# Nanobody interface with an Enterobacteriaceae DUF3486 family protein

Target, a DUF3486 family protein from Enterobacteriaceae: MENLQKNKRGRLSKIELLPEKIKRKLDKMLISRKYSQTEILNIINQDIVIAGCSELVLSKAGLSRYAISLVNAVSVARKHGEASRRYKHAELHRRLDKLESKIDRLGTRLEQVLEVIEKN

Starting nanobody (numbered sequentially, not by an antibody scheme): EVQLVESGGGLVQPGGSLTLSCAASGFTFSSAAMAWYRQAPGKKRELVAGITDDGSTNYDDSVKGRFTISRDNAKNSVYLQMNSLRAEDTAVYYCARDIYVDDEWTALVWGQGTLVTVSS

Backbone model:
């Protein structure tokens, strides 16, 4: 416990050590945007103390830094999903363009064949 | 110090009604999830009903329609109204201060319990 506090410059290390149920509640409260950070701090710290983990109580600054890192992590994950969808969409367009070119070439060849047939 | 003091248990005939009360102290009651559990002889303690800080409720299927959980934030109290009682409802009933997250109830601290006996 004490070693993580010194090595990591603080409160993100404490959050990693929270009981899983409290950690999930914290994340859900932050993502929901139904609560101010002051409300979240008060509610979560009460849960922490009652669970017997008083050394893990959060500061307002620690919560604020975690909230920013959580929002950034969610944004990065969303961008990854969007990039993957964009790549698949671009590949589909490339294949459609190739197919359209083949159809145009077949159309030109058909017109040429029909012209030959009509002169005979 | 967190204290949960249950009252209202007793002997009642099948089909009868009983109201359990739980007086809470030592934490900010209005921001806490609260629940009632019961333990029949030789069985595990099981959730009966829960109520969130915003008043949302959850009930075990065996008690739906017969039991009602409620809270009074001004009195720091939670109640269990038990109607249409059956012999299988015989148990020690416990008040608990809970965390509710991801549709799961997790008790952090319990009261001493109150005995409810349903018999002719």

All structures and effects on binding here are a prediction model's presumably reasonable guesses, and none was measured.

## CDR3 around target Ile22 and Ile50

Design 1 made the edit p.Ile99His in the binder's CDR3, where isoleucine had rested against target Ile22 and Asp47. The calculation strongly disfavored it. No reliable binding pose emerged, perhaps because a polar imidazole was a poor partner for the hydrocarbon side chain of target Ile22.

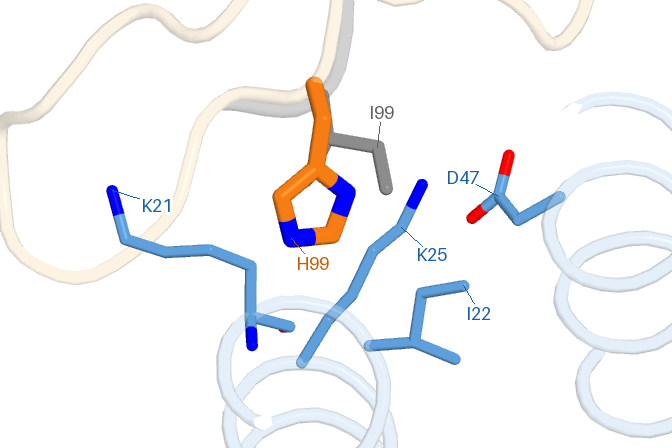
The edit p.Ile99His laid onto the parent's pose, with the old side chain gray, the new one orange and target Lys21, Ile22, Lys25 and Asp47 blue. Here and below, any dashes link polar atoms that lie close in one sampled model; the text goes by what most predictions agree on, which may be fewer bonds.

In design 2, p.Leu108Asn replaced a CDR3 leucine that lay against target Ile50. This was expected to be a much weaker binder than the parent, still the starting nanobody. The model could not place it with confidence, and an amide probably made a poor cover for the nonpolar isoleucine.

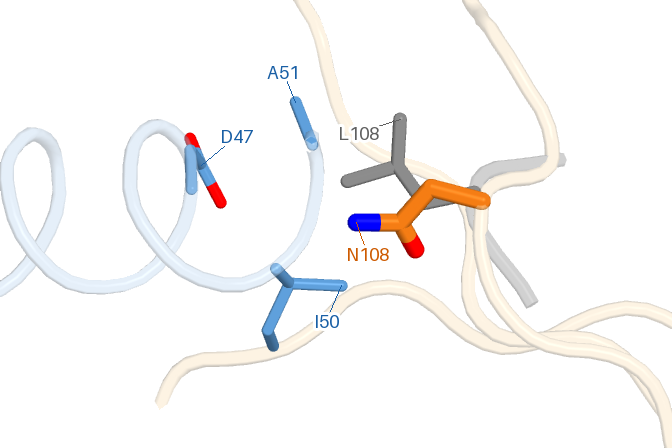
The edit p.Leu108Asn laid onto the parent's pose, near target Asp47, Ile50 and Ala51.

Design 3 combined p.Arg97Val, p.Ile99Lys, p.Val101Asp and p.Leu108Ile. Binder Arg97 had formed a salt bridge with target Asp47 and, like Leu108, touched target Ile50. Ile99 had met target Ile22 and Asp47, and Val101 had lain among target Lys21, Arg24 and Lys25. The set was heavily disfavored, and its pose was uncertain. Losing a salt bridge and charging two nonpolar contacts could each have contributed.

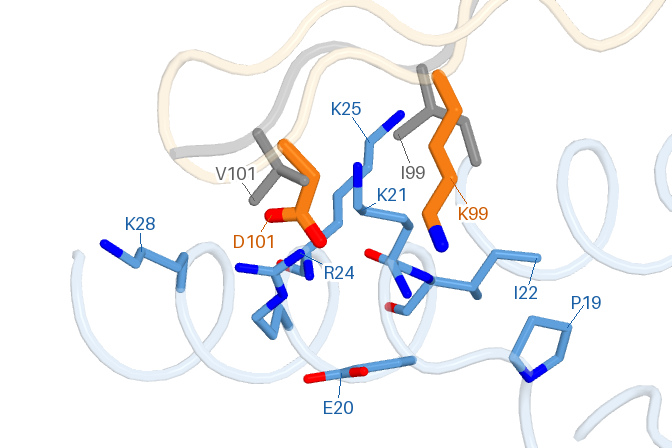
The edits p.Ile99Lys and p.Val101Asp laid onto the parent's pose, near target Lys21, Ile22, Arg24, Lys25 and Lys28.

## CDR1 and CDR3 along the target's Gln46 helix

Design 4 carried p.Thr28Val in CDR1, where threonine had hydrogen-bonded to target Gln46 through both backbone and side chain. A much weaker binder was expected, and no dependable pose was found. Valine has nearly the shape of threonine, which pointed to the missing hydroxyl as the cause.

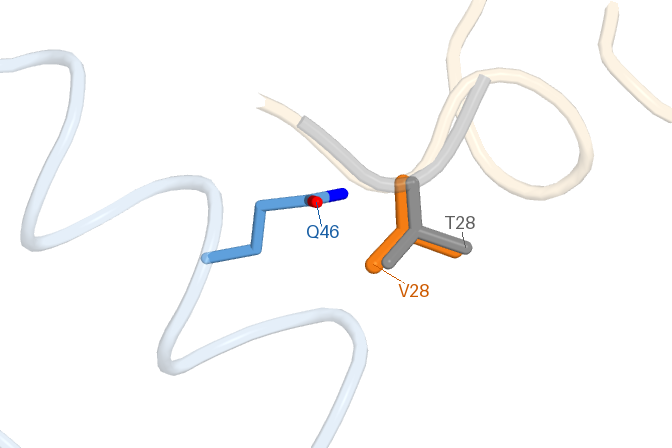
The edit p.Thr28Val laid onto the parent's pose, beside target Gln46.

Design 5 brought together p.Ser31Tyr, p.Asp98Ser, p.Ile99Phe and p.Val101Leu. In CDR1, Ser31 had touched target Ile43 and hydrogen-bonded to target Gln46. In CDR3, Asp98 had no steady partner, while Ile99 and Val101 had covered target Lys21, Ile22, Arg24, Lys25 and Asp47 between them. The calculation strongly disfavored the combination and left its placement unresolved. Three larger side chains may have crowded the interface, but none could be singled out.

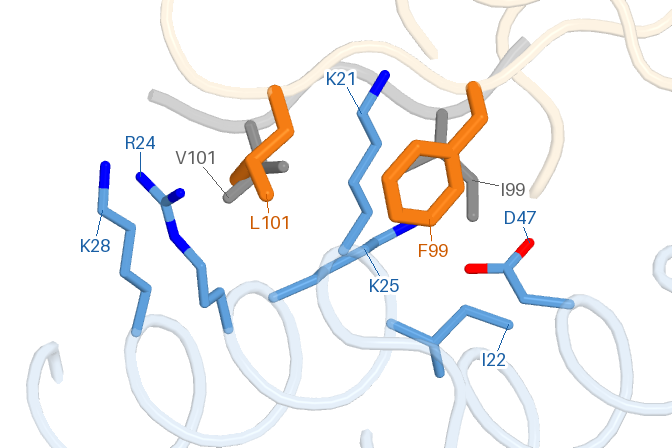
The edits p.Ile99Phe and p.Val101Leu, with target Lys21, Ile22, Arg24, Lys25, Lys28 and Asp47.

Design 6 made p.Ser31Tyr alone, replacing the serine next to target Ile43 and Gln46. It was favored by the calculation and became the parent. Tyrosine gave up the hydrogen bond but lay across target Asn42, Ile43 and Gln46, so broader coverage of the helix probably outweighed the loss.

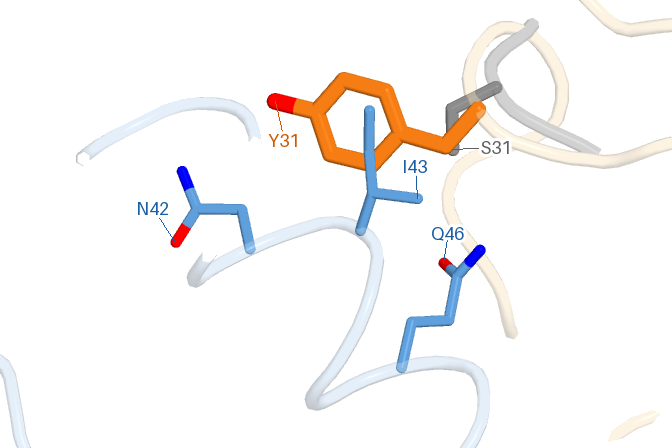
The edit p.Ser31Tyr, with target Asn42, Ile43 and Gln46.

In design 7, p.Arg97His changed the CDR3 arginine that paired with target Asp47, touched target Ile50 and sat near the like charge of target Lys25. The result was expected to be a weaker binder. Histidine kept the Ile50 contact, binder Val109 joined it there, and binder Leu108 reached target Asp47. These gains apparently did not repay the salt bridge lost with a shorter, mostly neutral side chain.

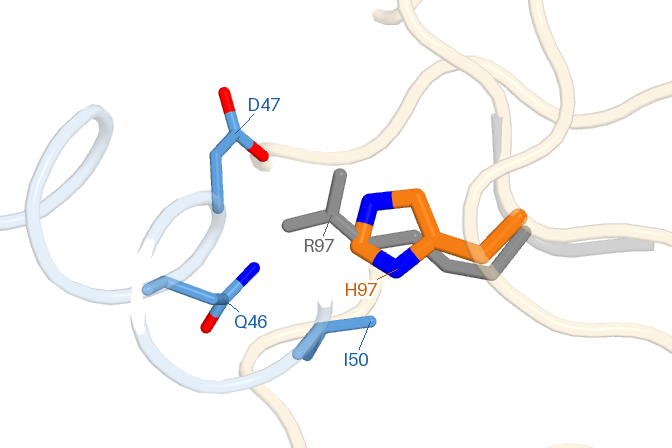
The edit p.Arg97His, with target Gln46, Asp47 and Ile50.

## CDR3 and the target's basic helix

Design 8 contained p.Ala32Met, p.Arg97Phe, p.Asp102Ser and p.Glu104Arg. Ala32 in CDR1 had only grazed target Gln46, and Arg97 had engaged target Asp47 and Ile50. Further along CDR3, Asp102 had formed salt bridges with target Arg24 and Lys28, and Glu104 with target Lys21 and Arg24. The design was strongly disfavored, with no trustworthy pose. It probably suffered from removing every salt-bridging side chain while pointing an arginine at a positive surface.

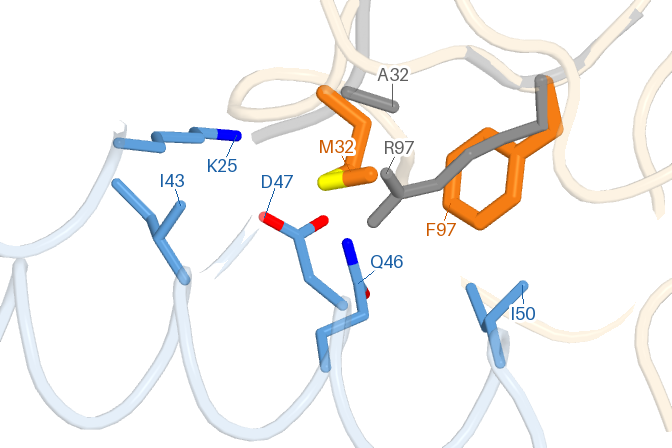
The edits p.Arg97Phe and p.Ala32Met laid onto the parent's pose, near target Lys25, Ile43, Gln46, Asp47 and Ile50.

Design 9 isolated p.Val101Leu, at the valine nestled among target Lys21, Arg24 and Lys25. It was expected to be a far weaker binder. Leucine retained target Arg24 and Lys25 but lost Lys21. Elsewhere, binder Ile99 came away from target Ile22, and binder Val109 met target Ile50. The longer side chain seemed to shift the loop, disturbing its neighbor's packing as well as its own.

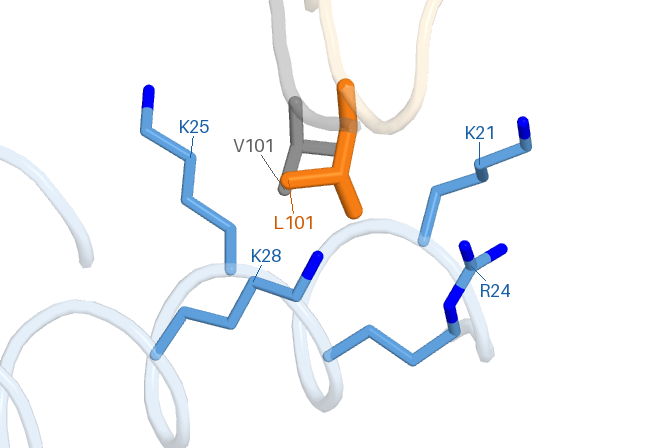
The edit p.Val101Leu, with target Lys21, Arg24, Lys25 and Lys28.

## Contacts at target Tyr35, Ile50 and Gln46

Design 10 introduced p.Asp53Asn in CDR2, where aspartate had only brushed target Tyr35 and Ile43. The calculation favored it, and it was carried forward with Tyr31 as the parent. Asparagine made the same faint contacts, so these did not explain the gain. A neutral group may simply have been easier to accommodate there.

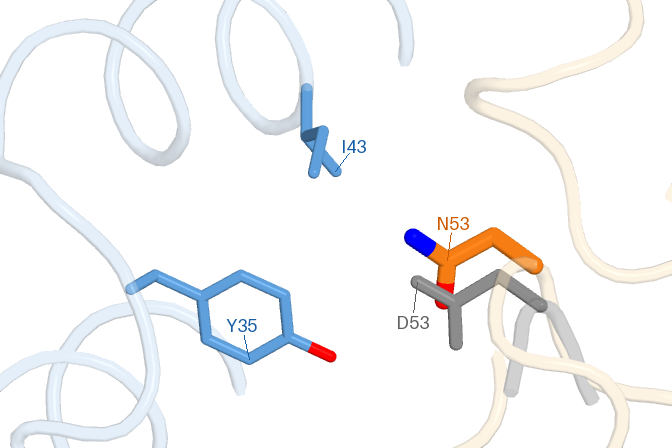
The edit p.Asp53Asn, with target Tyr35 and Ile43.

In design 11, p.Leu108Ala shortened the CDR3 leucine lying on target Ile50. A weaker binder was expected. Alanine scarcely reached Ile50, binder Val2 and Phe27 lost their hold on it, and Phe27 also left target Gln46. Although binder Ile99 gained packing and Glu104 a backbone hydrogen bond with target Lys21, the loosening of the hydrophobic cluster probably mattered more.

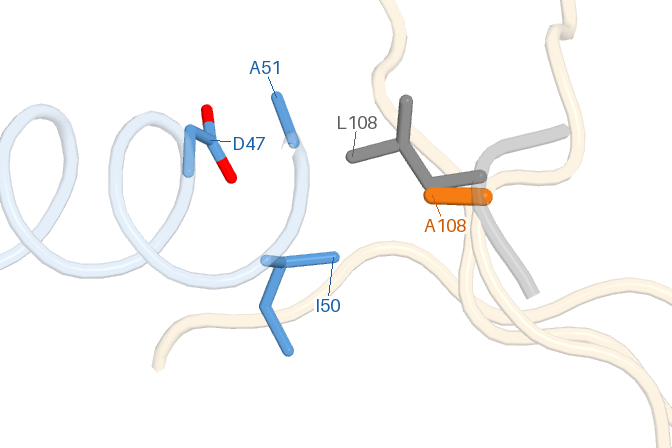
The edit p.Leu108Ala, with target Asp47, Ile50 and Ala51.

Design 12 made p.Thr28Ser in CDR1, where this parent's threonine held target Gln46 by a backbone hydrogen bond. The edit was disfavored. Serine kept that bond and binder Tyr31 gained one to target Asn42, so the contacts offered no clear reason. Together with the valine result, this suggested that both the hydroxyl and the branched shape of threonine were useful.

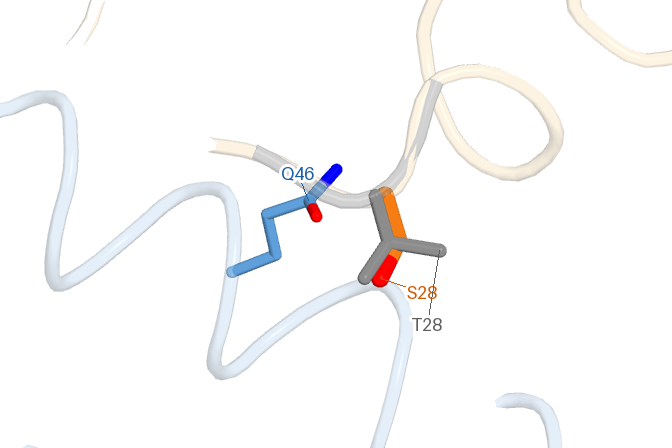
The edit p.Thr28Ser, with target Gln46.

## Contacts across both target helices

Design 13 combined p.Ala33Asp in CDR1 with p.Asp98Ser, p.Thr106Asp and p.Leu108Ala in CDR3. Binder Ala33 and Asp98 had no lasting target contact, Thr106 had touched and hydrogen-bonded to target Lys21, and Leu108 had covered target Ile50. This was expected to be a stronger binder, and all four edits passed into the parent.

Asp33 formed a salt bridge with target Lys25, Asp106 stayed against target Lys21 without the hydrogen bond, and Tyr31 bonded to target Asn42. As before, Ala108 hardly reached target Ile50, and binder Val2 and Phe27 withdrew from it. Since p.Leu108Ala alone had been disfavored, the other edits presumably compensated. The new salt bridge was a plausible contributor, though no design isolated it.

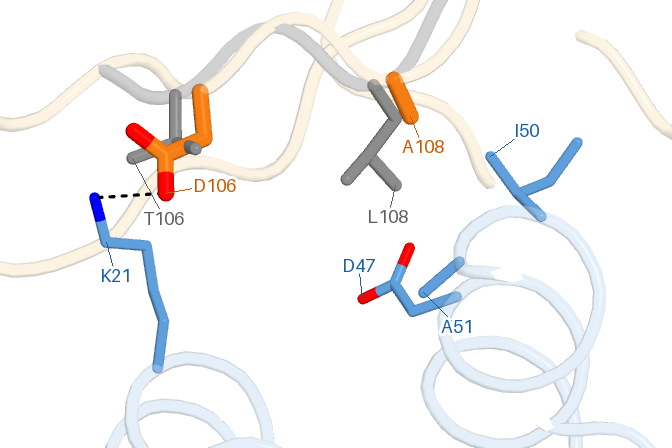
The edits p.Leu108Ala and p.Thr106Asp, with target Lys21, Asp47, Ile50 and Ala51.

Design 14 carried p.Tyr31Lys, p.Thr52Val, p.Asn53Asp and p.Asp106Ser. Binder Tyr31 had spanned target Asn42, Ile43 and Gln46, and Thr52 in CDR2 had no regular partner. Asn53 had skimmed target Tyr35 and Ile43, and Asp106 had leaned on target Lys21. The calculation heavily disfavored this design and gave no credible pose. Removing the aromatic ring and restoring the charge at 53 undid two earlier gains, which probably explained part of the drop.

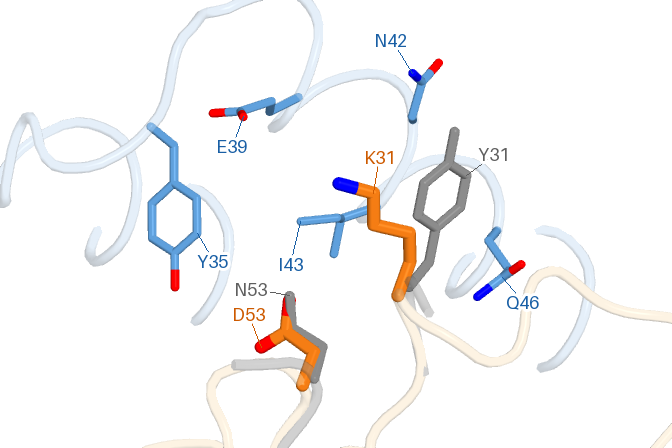
The edits p.Tyr31Lys and p.Asn53Asp, with target Tyr35, Glu39, Asn42, Ile43 and Gln46.

Design 15 altered CDR3 with p.Arg97Lys, p.Asp102Gln, p.Glu104Trp and p.Asp106Gln. The arginine had engaged target Asp47 and Ile50, while the three acids had faced target Lys21, Arg24 and Lys28. It was expected to be a much weaker binder, and the model could not settle on a pose. Lysine preserved the charge at 97, so neutralizing the acids opposite the basic helix seemed the likelier cause, though the edits were not separated.

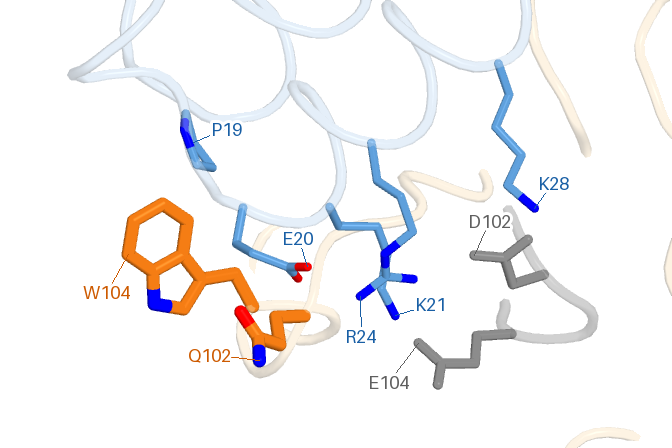
The edits p.Glu104Trp and p.Asp102Gln laid onto the parent's pose, near target Pro19, Glu20, Lys21, Arg24 and Lys28.

Design 16 made p.Tyr31Phe, p.Thr52Val, p.Ile99Phe and p.Glu104Asp. Binder Tyr31 had lain along the target helix and hydrogen-bonded to its Asn42, while Thr52 had no steady contact. Ile99 had touched target Ile22 and Asp47, and Glu104 had bridged to target Lys21 and Arg24. The calculation disfavored the set, and the parent stayed.

Phe31 kept the packing without the hydrogen bond, Val52 remained unengaged, and Phe99 additionally reached target Ile50 and Ala51. Asp104 kept the salt bridge to target Arg24 but merely touched Lys21. The lost polar interactions may have outweighed the wider packing.

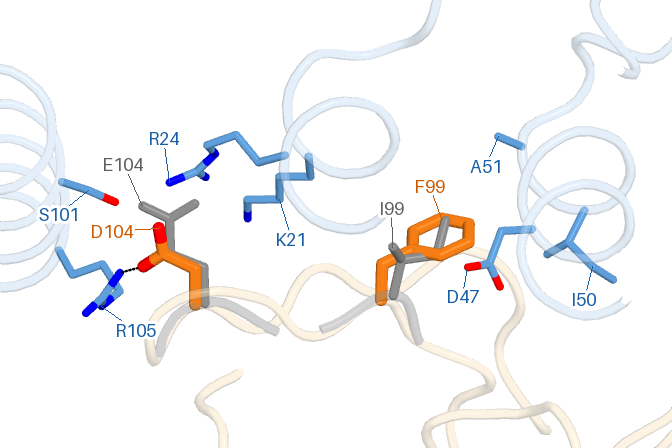
The edits p.Ile99Phe and p.Glu104Asp, with the parent laid onto the new pose, near target residues including Lys21, Arg24, Asp47, Ile50 and Ala51.

## The whole interface

Design 13 was the best overall, carrying p.Ser31Tyr, p.Ala33Asp, p.Asp53Asn, p.Asp98Ser, p.Thr106Asp and p.Leu108Ala. It was expected to be a much stronger binder than the starting nanobody, and its interface was predicted with confidence.

Its sequence: EVQLVESGGGLVQPGGSLTLSCAASGFTFSYADMAWYRQAPGKKRELVAGITNDGSTNYDDSVKGRFTISRDNAKNSVYLQMNSLRAEDTAVYYCARSIYVDDEWDAAVWGQGTLVTVSS

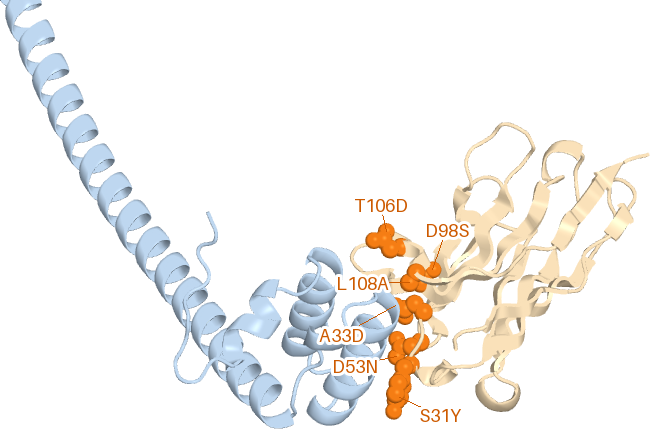
The whole final complex, with the target pale blue, the binder pale orange and side chains that differ from the start as orange spheres.

The predictions favored a binder that met the target's basic helix with acids. Binder Asp102 and Glu104 paired with target Lys21, Arg24 and Lys28, while Asp33 and Asp106, favored only as part of a group, faced target Lys25 and Lys21 respectively. Alongside them, the preferred nonpolar side chains were compact and branched: Ile99 on target Ile22, and Val101 among the target's long basic side chains.

On the other helix, the predictions favored binder Thr28 at target Gln46, Tyr31 across target Asn42, Ile43 and Gln46, and Arg97 at target Asp47 and Ile50. Neutral asparagine was preferred to aspartate at binder position 53. At 108, leucine did better than either single replacement, although alanine was tolerated with accompanying edits.

The calculation argued against stripping the acids that faced the basic helix, placing polar residues at binder positions 99 or 108, lengthening Val101, replacing Thr28 with even its closest relatives, or giving up the salt bridge of Arg97.